Biochemist: The target is a GreA/GreB family elongation factor from Paenibacillaceae.

Target sequence: MNHSFMHQDAKSRLVDQLTYFDEEKINFLHQYLPEHNQKRRLVEKTLSDYSFFLKKLINNLNEEDLNARALIGSELELRFLEDDCSETFTIVFPHHADPGRNRISFLSPIGFQLLMTQSNQTYQLDIPSGEMSVKVEGIKFVHCDDKNENE

Starting minibinder: MLDRLLRRADLFFAAYLDPIDEEYAKRVEKKAEKMLERLEKMGLSDEDYEAVKNYFKEALEEYIKKKKKKKK

Predicted starting complex, target first:
């Protein structure tokens, strides 16, 4: 039982994200979404909403709220209703994406659609062949250690 | 059955095709190969297996082609 330790460690990780978006958002968008189009505008708005949410979450952090919605660093357990199969994804920053560890970028089409989804809710994911229904069965903030990603 | 497998391929690429560099592309290719090995063990017909395999190959090639154009 390391509730206090996990609580403090998680807070530090979320503060790092907030600081990054406060300081590097424009450079990040320029690097990954250089065209000023509808997708960039959607990502800009989503990151602003995410940052606002992070500020509230950090200010009154508890384990229930930490795992209530998908964050960058959250591991999601998904059930695909079409074929009743399970899949686990961890949402990460783009440079930490790792297919071998089921780590998907929050900018990937699926990662972006999963960001801020709520536990125990059903969503429609857009894929090239249409929509795919998924239930978010579980969320756990695990935050992948940047220093150990390639081990 | 084939339709569901192709939609799973769509999901795979929508989840992982956001990169990046040559090292990452190799890891995506490796994961796709492992997925194809699992599908082969599921007893797919040769025709269905080739259809899924070709879909993966074409999607990855199209992505790499797109990234090369943006590098300029």
């Amino acid at each position: 039982m390391n509730h206090s330790f996990m609580h403090q460690d998680a807070k530090s990780r979320l503060v790092d994200q907030l600081t990054y978006f406060d300081e590097e958002k424009i450079n990040f968008l320029h690097q990954y979404l250089p065209e000023h189009n509808q997708k960039r505008r959607l990502v800009e708005k989503t990151l602003s909403d995410y940052s606002f949410f992070l500020k509230k979450l950090i200010n009154n952090l508890n384990e229930e709220d930490l795992n209530a919605r998908a964050l960058i660093g959250s591991e999601l357990e998904l059930r695909f209703l079409e074929d009743d199969c399970s899949e686990t994804f961890t949402i990460v920053f783009p440079h930490h994406a790792d297919p071998g560890r089921n780590r998907i970028s929050f900018l990937s089409p699926i990662g972006f659609q999963l960001l801020m989804t709520q536990s125990n809710q059903t969503y429609q994911l857009d894929i090239p062949s249409g929509e795919m229904s998924v239930k978010v069965e579980g969320i756990k903030f695990v935050h992948c250690d940047d220093k150990n990603e390639n081990e | 059955m084939l339709d569901r497998l192709l939609r799973r391929a769509d999901l795979f690429f929508a989840a992982y095709l956001d990169p990046i560099d040559e090292e990452y592309a190799k890891r995506v290719e490796k994961k796709a190969e492992k997925m194809l090995e699992r599908l082969e063990k599921m007893g797919l017909s040769d025709e269905d297996y080739e259809a899924v395999k070709n879909y993966f190959k074409e999607a990855l090639e199209e992505y790499i082609k797109k990234k090369k154009k943006k590098k300029k």

All structures and binding effects here are computed, not measured.

The first candidate is D3K, in binder helix 1, where Asp3 has no steady target contact. I claim it binds better than the starting design. Agree or disagree?

Structural biologist: Disagree; the prediction is about equal. Lys3 finds no partner either, so the starting design remains our template.

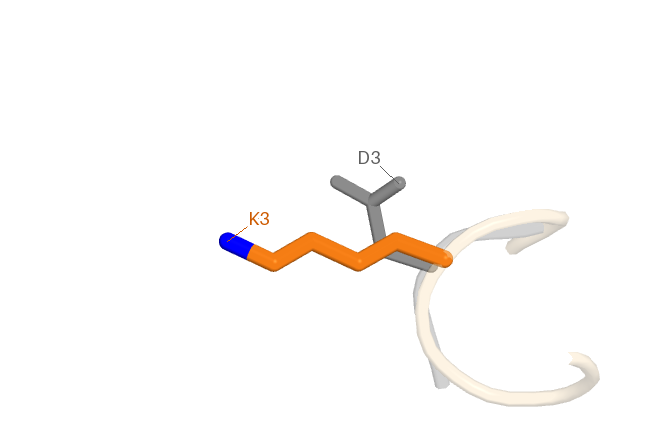
D3K, with no target residue near enough to draw; close-ups show old side chains gray, new ones orange and target residues blue. In every panel, a dashed line is a polar contact in that particular model; the text goes by what most predictions agree on, which may be fewer bonds.

Biochemist: Next come A14S, D18E, L60Y and K71Q. Binder Ala14 rests against target Ile110, sharing a backbone hydrogen bond, and loop residue Asp18 hydrogen-bonds to target Ser105. Leu60 and Lys71, in helix 3, lack target contacts. Stronger or weaker?

Structural biologist: Stronger, as predicted, and this becomes the template. Ser14 keeps alanine's contacts, the longer Glu18 lies against target Ser108 instead, and the other two stay clear. No single substitution can take the credit.

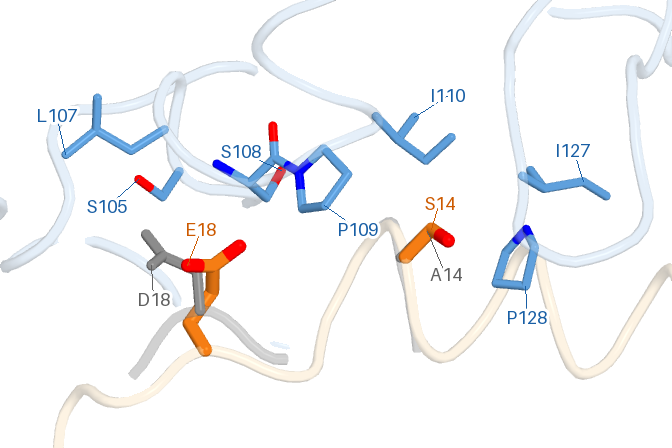
A14S and D18E, with target Ser105, Ser108 and Ile110.

Biochemist: Now L11R, S14A and E18P. Binder Leu11 nestles against target Phe80, Ile110 and Met132, Ser14 against Ile110, and Glu18 against Ser108. Tighter, looser or the same?

Structural biologist: The same in the model, so the template stays. Arg11 meets target Phe80 and Cys85 and forms a salt bridge with Asp83, Ala14 keeps the backbone bond, and Pro18 loses contact. The binder shifts: its Ile20 reaches target Tyr32 and Pro94, while its Arg7 loses a salt bridge and backbone bonds. Gains and losses may cancel.

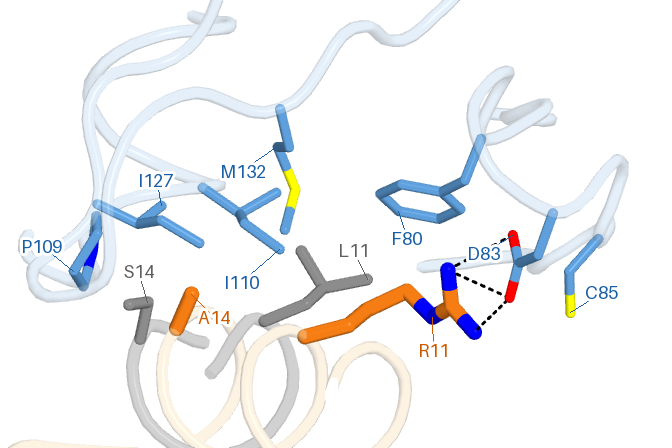
L11R and S14A, with target Phe80, Asp83, Cys85 and Ile110.

Biochemist: Glu29, in binder helix 2, has no lasting target contact. Is E29R expected to increase affinity?

Structural biologist: Yes, an increase is expected, and we carry it forward. Arg29 makes no steady contact either. A more positive binder might suit the acidic target, but D3K brought no such gain, so the reason is uncertain.

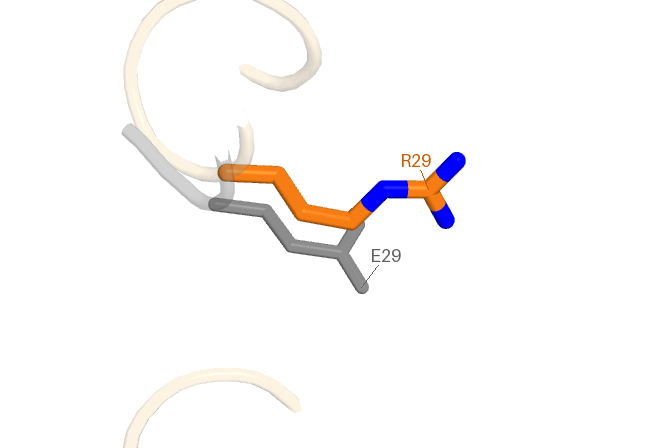
E29R, with no target residue close enough to draw.

Biochemist: Take R7K, L17Q and K53E. Binder Arg7 forms a salt bridge with target Glu82, touches Ile127 and Met132, and hydrogen-bonds to the Ser129 and Glu131 backbones. Leu17 and Lys53 have no target partners. Would this outcompete the template?

Structural biologist: No, it is predicted to lose. Lys7 keeps most contacts but drops the bond to target Ser129, perhaps because lysine cannot span as many acceptors as arginine. Gln17 grazes target Pro109, Glu53 stays clear, and binder Glu18 leaves Ser108, so the cause may be shared.

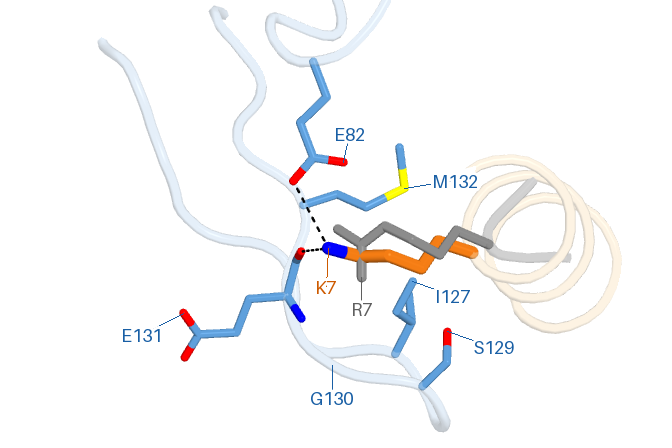
R7K, with target Glu82, Ser129 and Glu131.

Biochemist: Consider R4K, Y16I and K31E. Binder Arg4 touches target Asp83. Tyr16 contacts target Phe89, Pro99, Asn102 and Ile104, hydrogen-bonding to Asn102, while Lys31 bonds to Asn102 and the Pro99 backbone. I claim this binds better. Agreed?

Structural biologist: No, it is predicted to bind worse. Lys4 only brushes target Glu82, Ile16 keeps just Pro99, and Glu31 disengages. The binder shifts, losing its backbone bond to Ile110. Neither isoleucine nor glutamate can donate the original side-chain hydrogen bonds, which probably contributes.

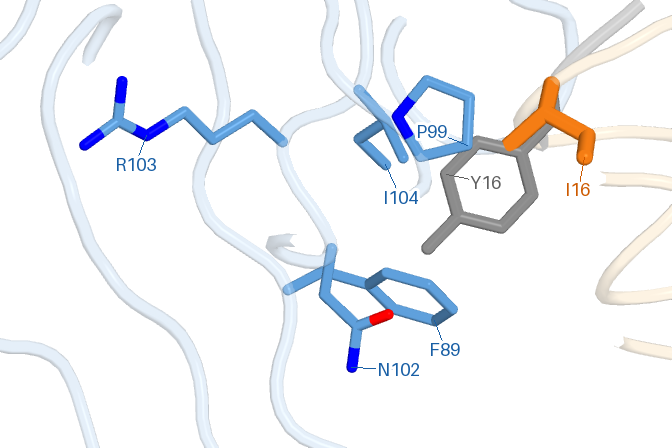
Y16I, with target Phe89, Pro99, Asn102 and Ile104.

Biochemist: Binder Ala15 touches target Phe89 and Ile110, with a backbone hydrogen bond to Ser108. Is A15L stronger or weaker?

Structural biologist: Neither; it is modelled about on par, and the template stays. Leu15 adds target Ile104, but binder Tyr16 eases away from Phe89 and Asn102, and Arg7 from Ile127. The extra bulk seems to redistribute packing.

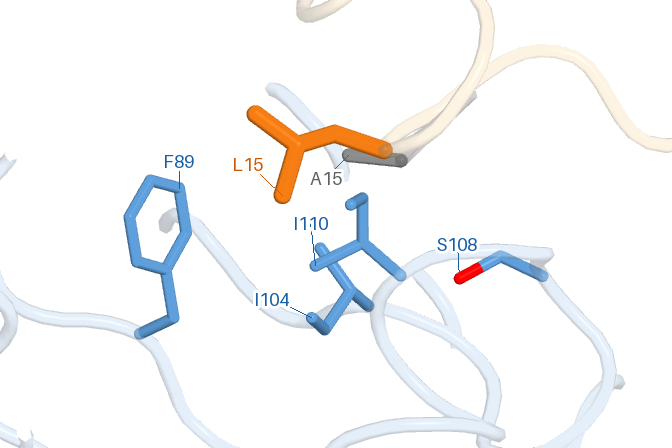
A15L, with target Phe89, Ile104, Ser108 and Ile110.

Biochemist: Next are D10S, I20V and Y24F. Binder Asp10 lies against target Ile127 and Pro128 and hydrogen-bonds to Ser129, including its backbone. Ile20 touches target Pro94, and Tyr24 covers Ala97 and Pro99. Your verdict?

Structural biologist: Far looser by prediction, with no reliable bound arrangement. Serine may be too short to replace the carboxylate's hold on that target loop, though the other substitutions also trim interface side chains.

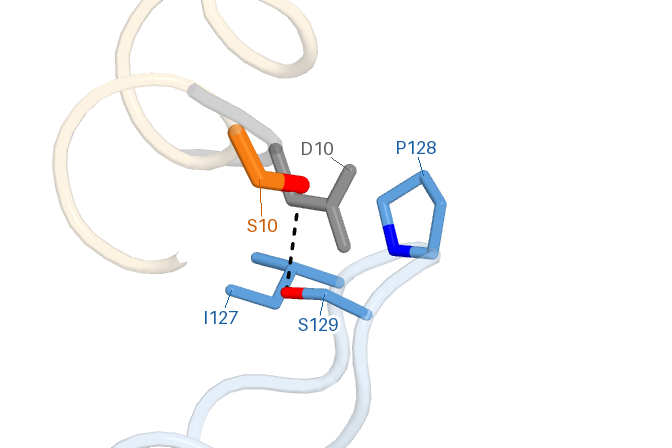
D10S, with target Ile127, Pro128 and Ser129.

Biochemist: Binder Leu11 sits among target Phe80, Ile110 and Met132. Should L11M increase affinity?

Structural biologist: No, a large decrease is expected. Met11 keeps those partners and adds target Phe89, while binder Ala15 loses Phe89 and Arg7 loses Ile127. Leucine's branched shape may fit this pose better, but the contacts hardly explain so large a drop.

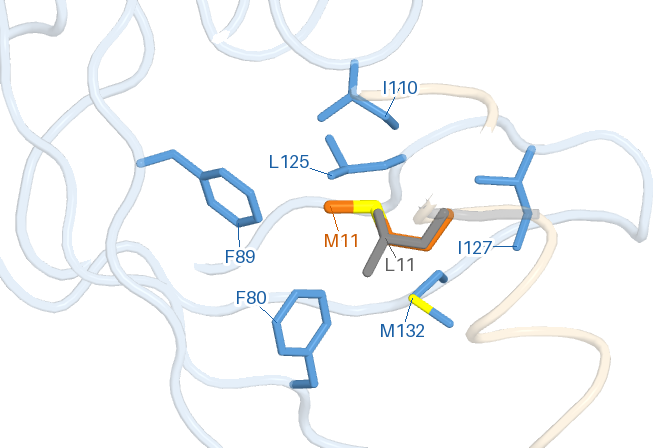
L11M, with target Phe80, Phe89, Ile110 and Met132.

Biochemist: Try R8H, L11Y, S14L and Y24K. Binder Arg8 forms salt bridges with target Asp83 and Glu87. Leu11 occupies that hydrophobic patch, Ser14 adjoins target Pro109 and Ile110, and Tyr24 covers Ala97 and Pro99. Would this outcompete the template?

Structural biologist: No, it would be expected to lose badly, and no convincing complex emerges. Larger residues at 11 and 14 may crowd the interface, and histidine is mostly uncharged, but these effects cannot be separated.

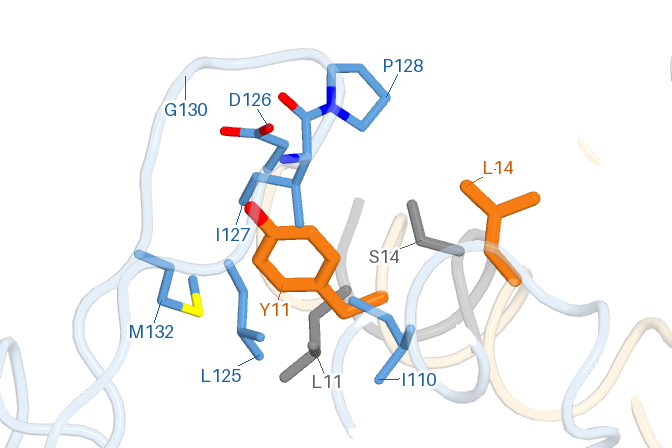
L11Y and S14L laid onto the template's pose, with target Ile110, Ile127 and Met132.

Biochemist: Now R7I, R8S and A15L. The binder's arginines pair with target Glu82, Asp83 and Glu87, and Ala15 touches Phe89 and Ile110. Suppose I claim better binding?

Structural biologist: I disagree; it is predicted far worse, without a trustworthy placement. A15L alone is neutral, so losing the arginines that complement this acidic patch is the likely cause.

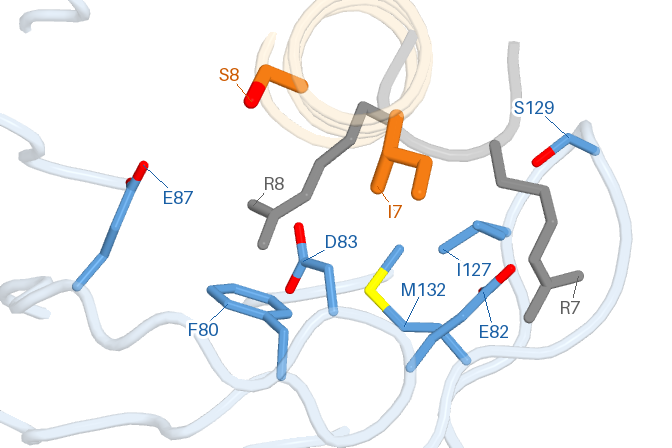
R7I and R8S, with target Glu82, Asp83 and Glu87.

Biochemist: What about R8S, Y16M and R27K? Binder Arg8 pairs with target Asp83 and Glu87, Tyr16 spans Phe89, Pro99, Asn102 and Ile104, and Arg27 touches Pro99 and pairs with Asp98. Stronger or weaker?

Structural biologist: Much weaker in the prediction, with the docking unresolved. Serine lacks the charge, and methionine the ring and hydroxyl, so separate anchors may fail together.

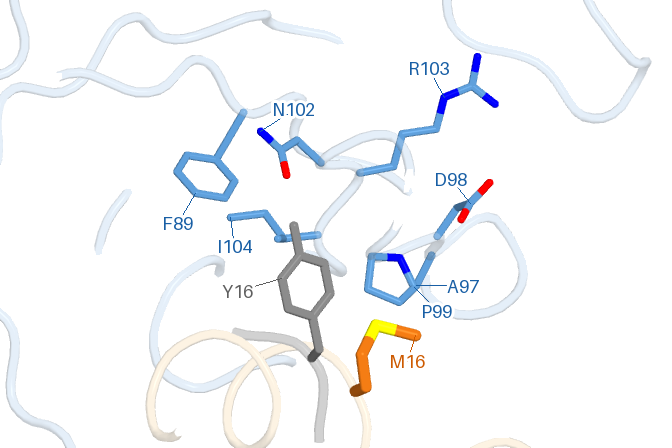
Y16M, with target Phe89, Pro99, Asn102 and Ile104.

Biochemist: Then Y16V alone, replacing the binder tyrosine that spans those target residues and bonds to Asn102. Tighter, looser or the same?

Structural biologist: Far looser, as computed, with no dependable pose. Valine probably cannot reach across this surface, and it offers no side-chain hydrogen bond. That suggests position 16 also contributed to the losses with isoleucine and methionine.

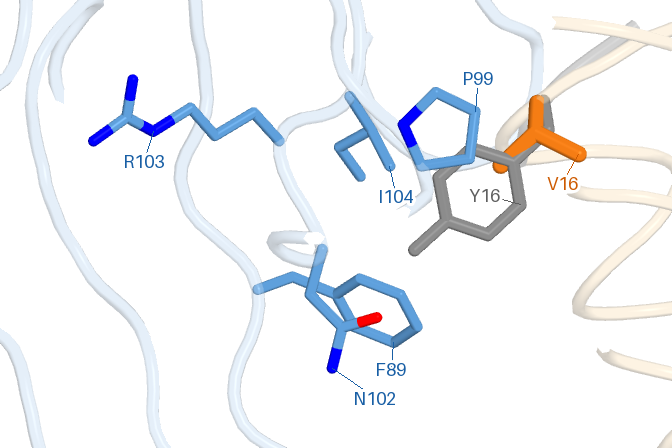
Y16V, with target Phe89, Pro99, Asn102 and Ile104.

Biochemist: Back to binder Ala15, beside target Phe89 and Ile110. Is A15D expected to raise affinity?

Structural biologist: No, a steep fall is expected, and the binder finds no credible position. Since leucine fits, size is an unlikely cause; burying a charge among hydrophobic side chains is more plausible.

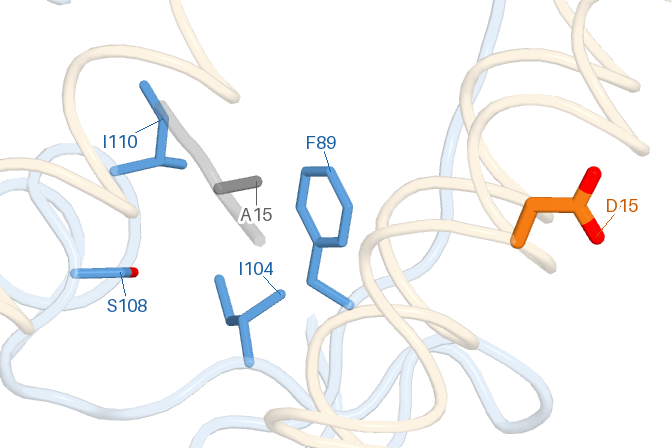
A15D laid onto the template's pose, with target Phe89, Ile104 and Ile110.

Biochemist: Now A15L, M35E and K67V. Binder Ala15 has those same contacts, while Met35 in helix 2 and Lys67 in helix 3 have none. Would this outcompete the template?

Structural biologist: Yes, by a wide predicted margin, making it the new template. Leu15 touches target Phe89, Ile104 and Ile110, and binder Tyr16 again gives up some packing. Glu35 and Val67 stay off the target. As A15L alone is neutral, one or both seem to matter, perhaps through the binder's fold; the contacts don't explain it.

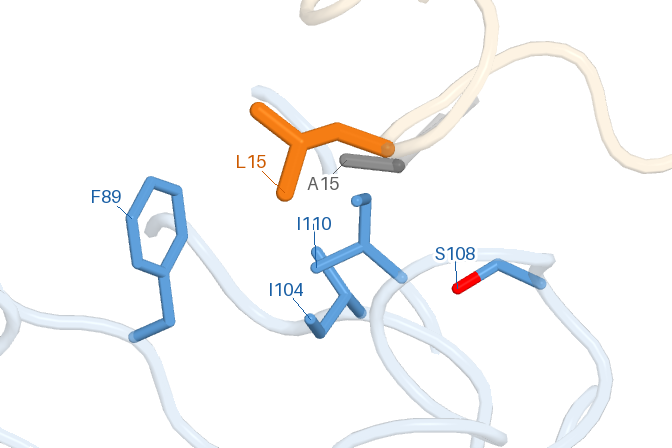
A15L, with target Phe89, Ile104 and Ile110.

Biochemist: Take R4K, L11Q, S14N and Y16E. Binder Arg4 skims target Glu82, Leu11 meets Phe80, Ile110 and Met132, Ser14 adjoins Pro109 and Ile110, and Tyr16 contacts Pro99, Ile104 and Asn102. I claim an improvement. Agree?

Structural biologist: Disagree; predicted binding is far worse, with no settled complex. Glutamine and glutamate probably suit the largely hydrophobic surfaces facing 11 and 16 poorly, though neither is isolated here.

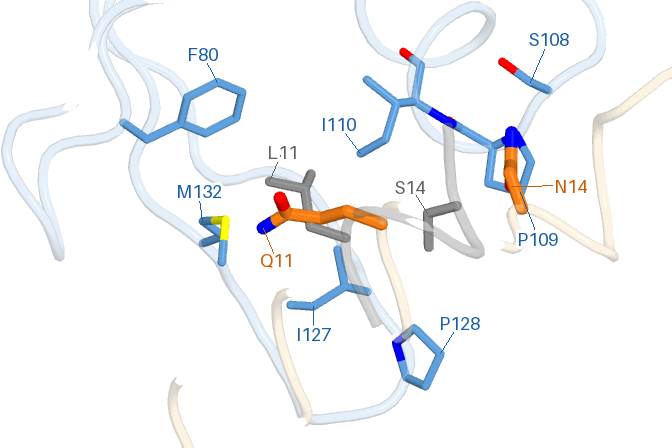
L11Q and S14N laid onto the template's pose, with target Phe80, Pro109, Ile110 and Met132.

Biochemist: Which design comes out best?

Structural biologist: The one carrying A14S, A15L, D18E, E29R, M35E, L60Y, K67V and K71Q, predicted to bind far better than the start.

Its sequence is: MLDRLLRRADLFFSLYLEPIDEEYAKRVRKKAEKELERLEKMGLSDEDYEAVKNYFKEAYEEYIKKVKKKQK

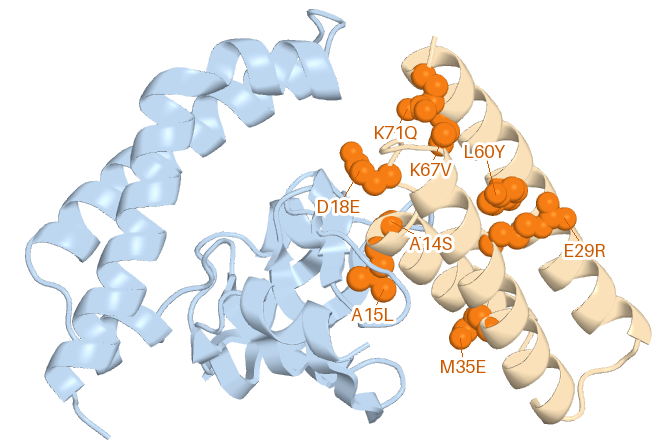
The final complex, with the target pale blue, the binder pale orange and the changed side chains as orange spheres.

Biochemist: What does this target want from a binder?

Structural biologist: The predictions favor a first helix with Leu11 and alanine or leucine at 15 against the target's hydrophobic patch around Phe80, Phe89 and Ile110. They favor a small residue at 14, whose backbone bonds to Ile110, and Tyr16 reaching target Pro99, Asn102 and Ile104.

Around that core, they favor binder Arg7 and Arg8 facing target Glu82, Asp83 and Glu87, Asp10 holding Ser129, and Tyr24, Arg27 and Lys31 around Pro99, although these were only changed in groups.

They disfavor aspartate at 15, losing the ring at 16, removing both arginines, and even methionine at 11, where arginine is tolerated only in a shifted, multiply substituted candidate. Positions away from the interface also deserve attention, since every predicted gain includes a substitution there.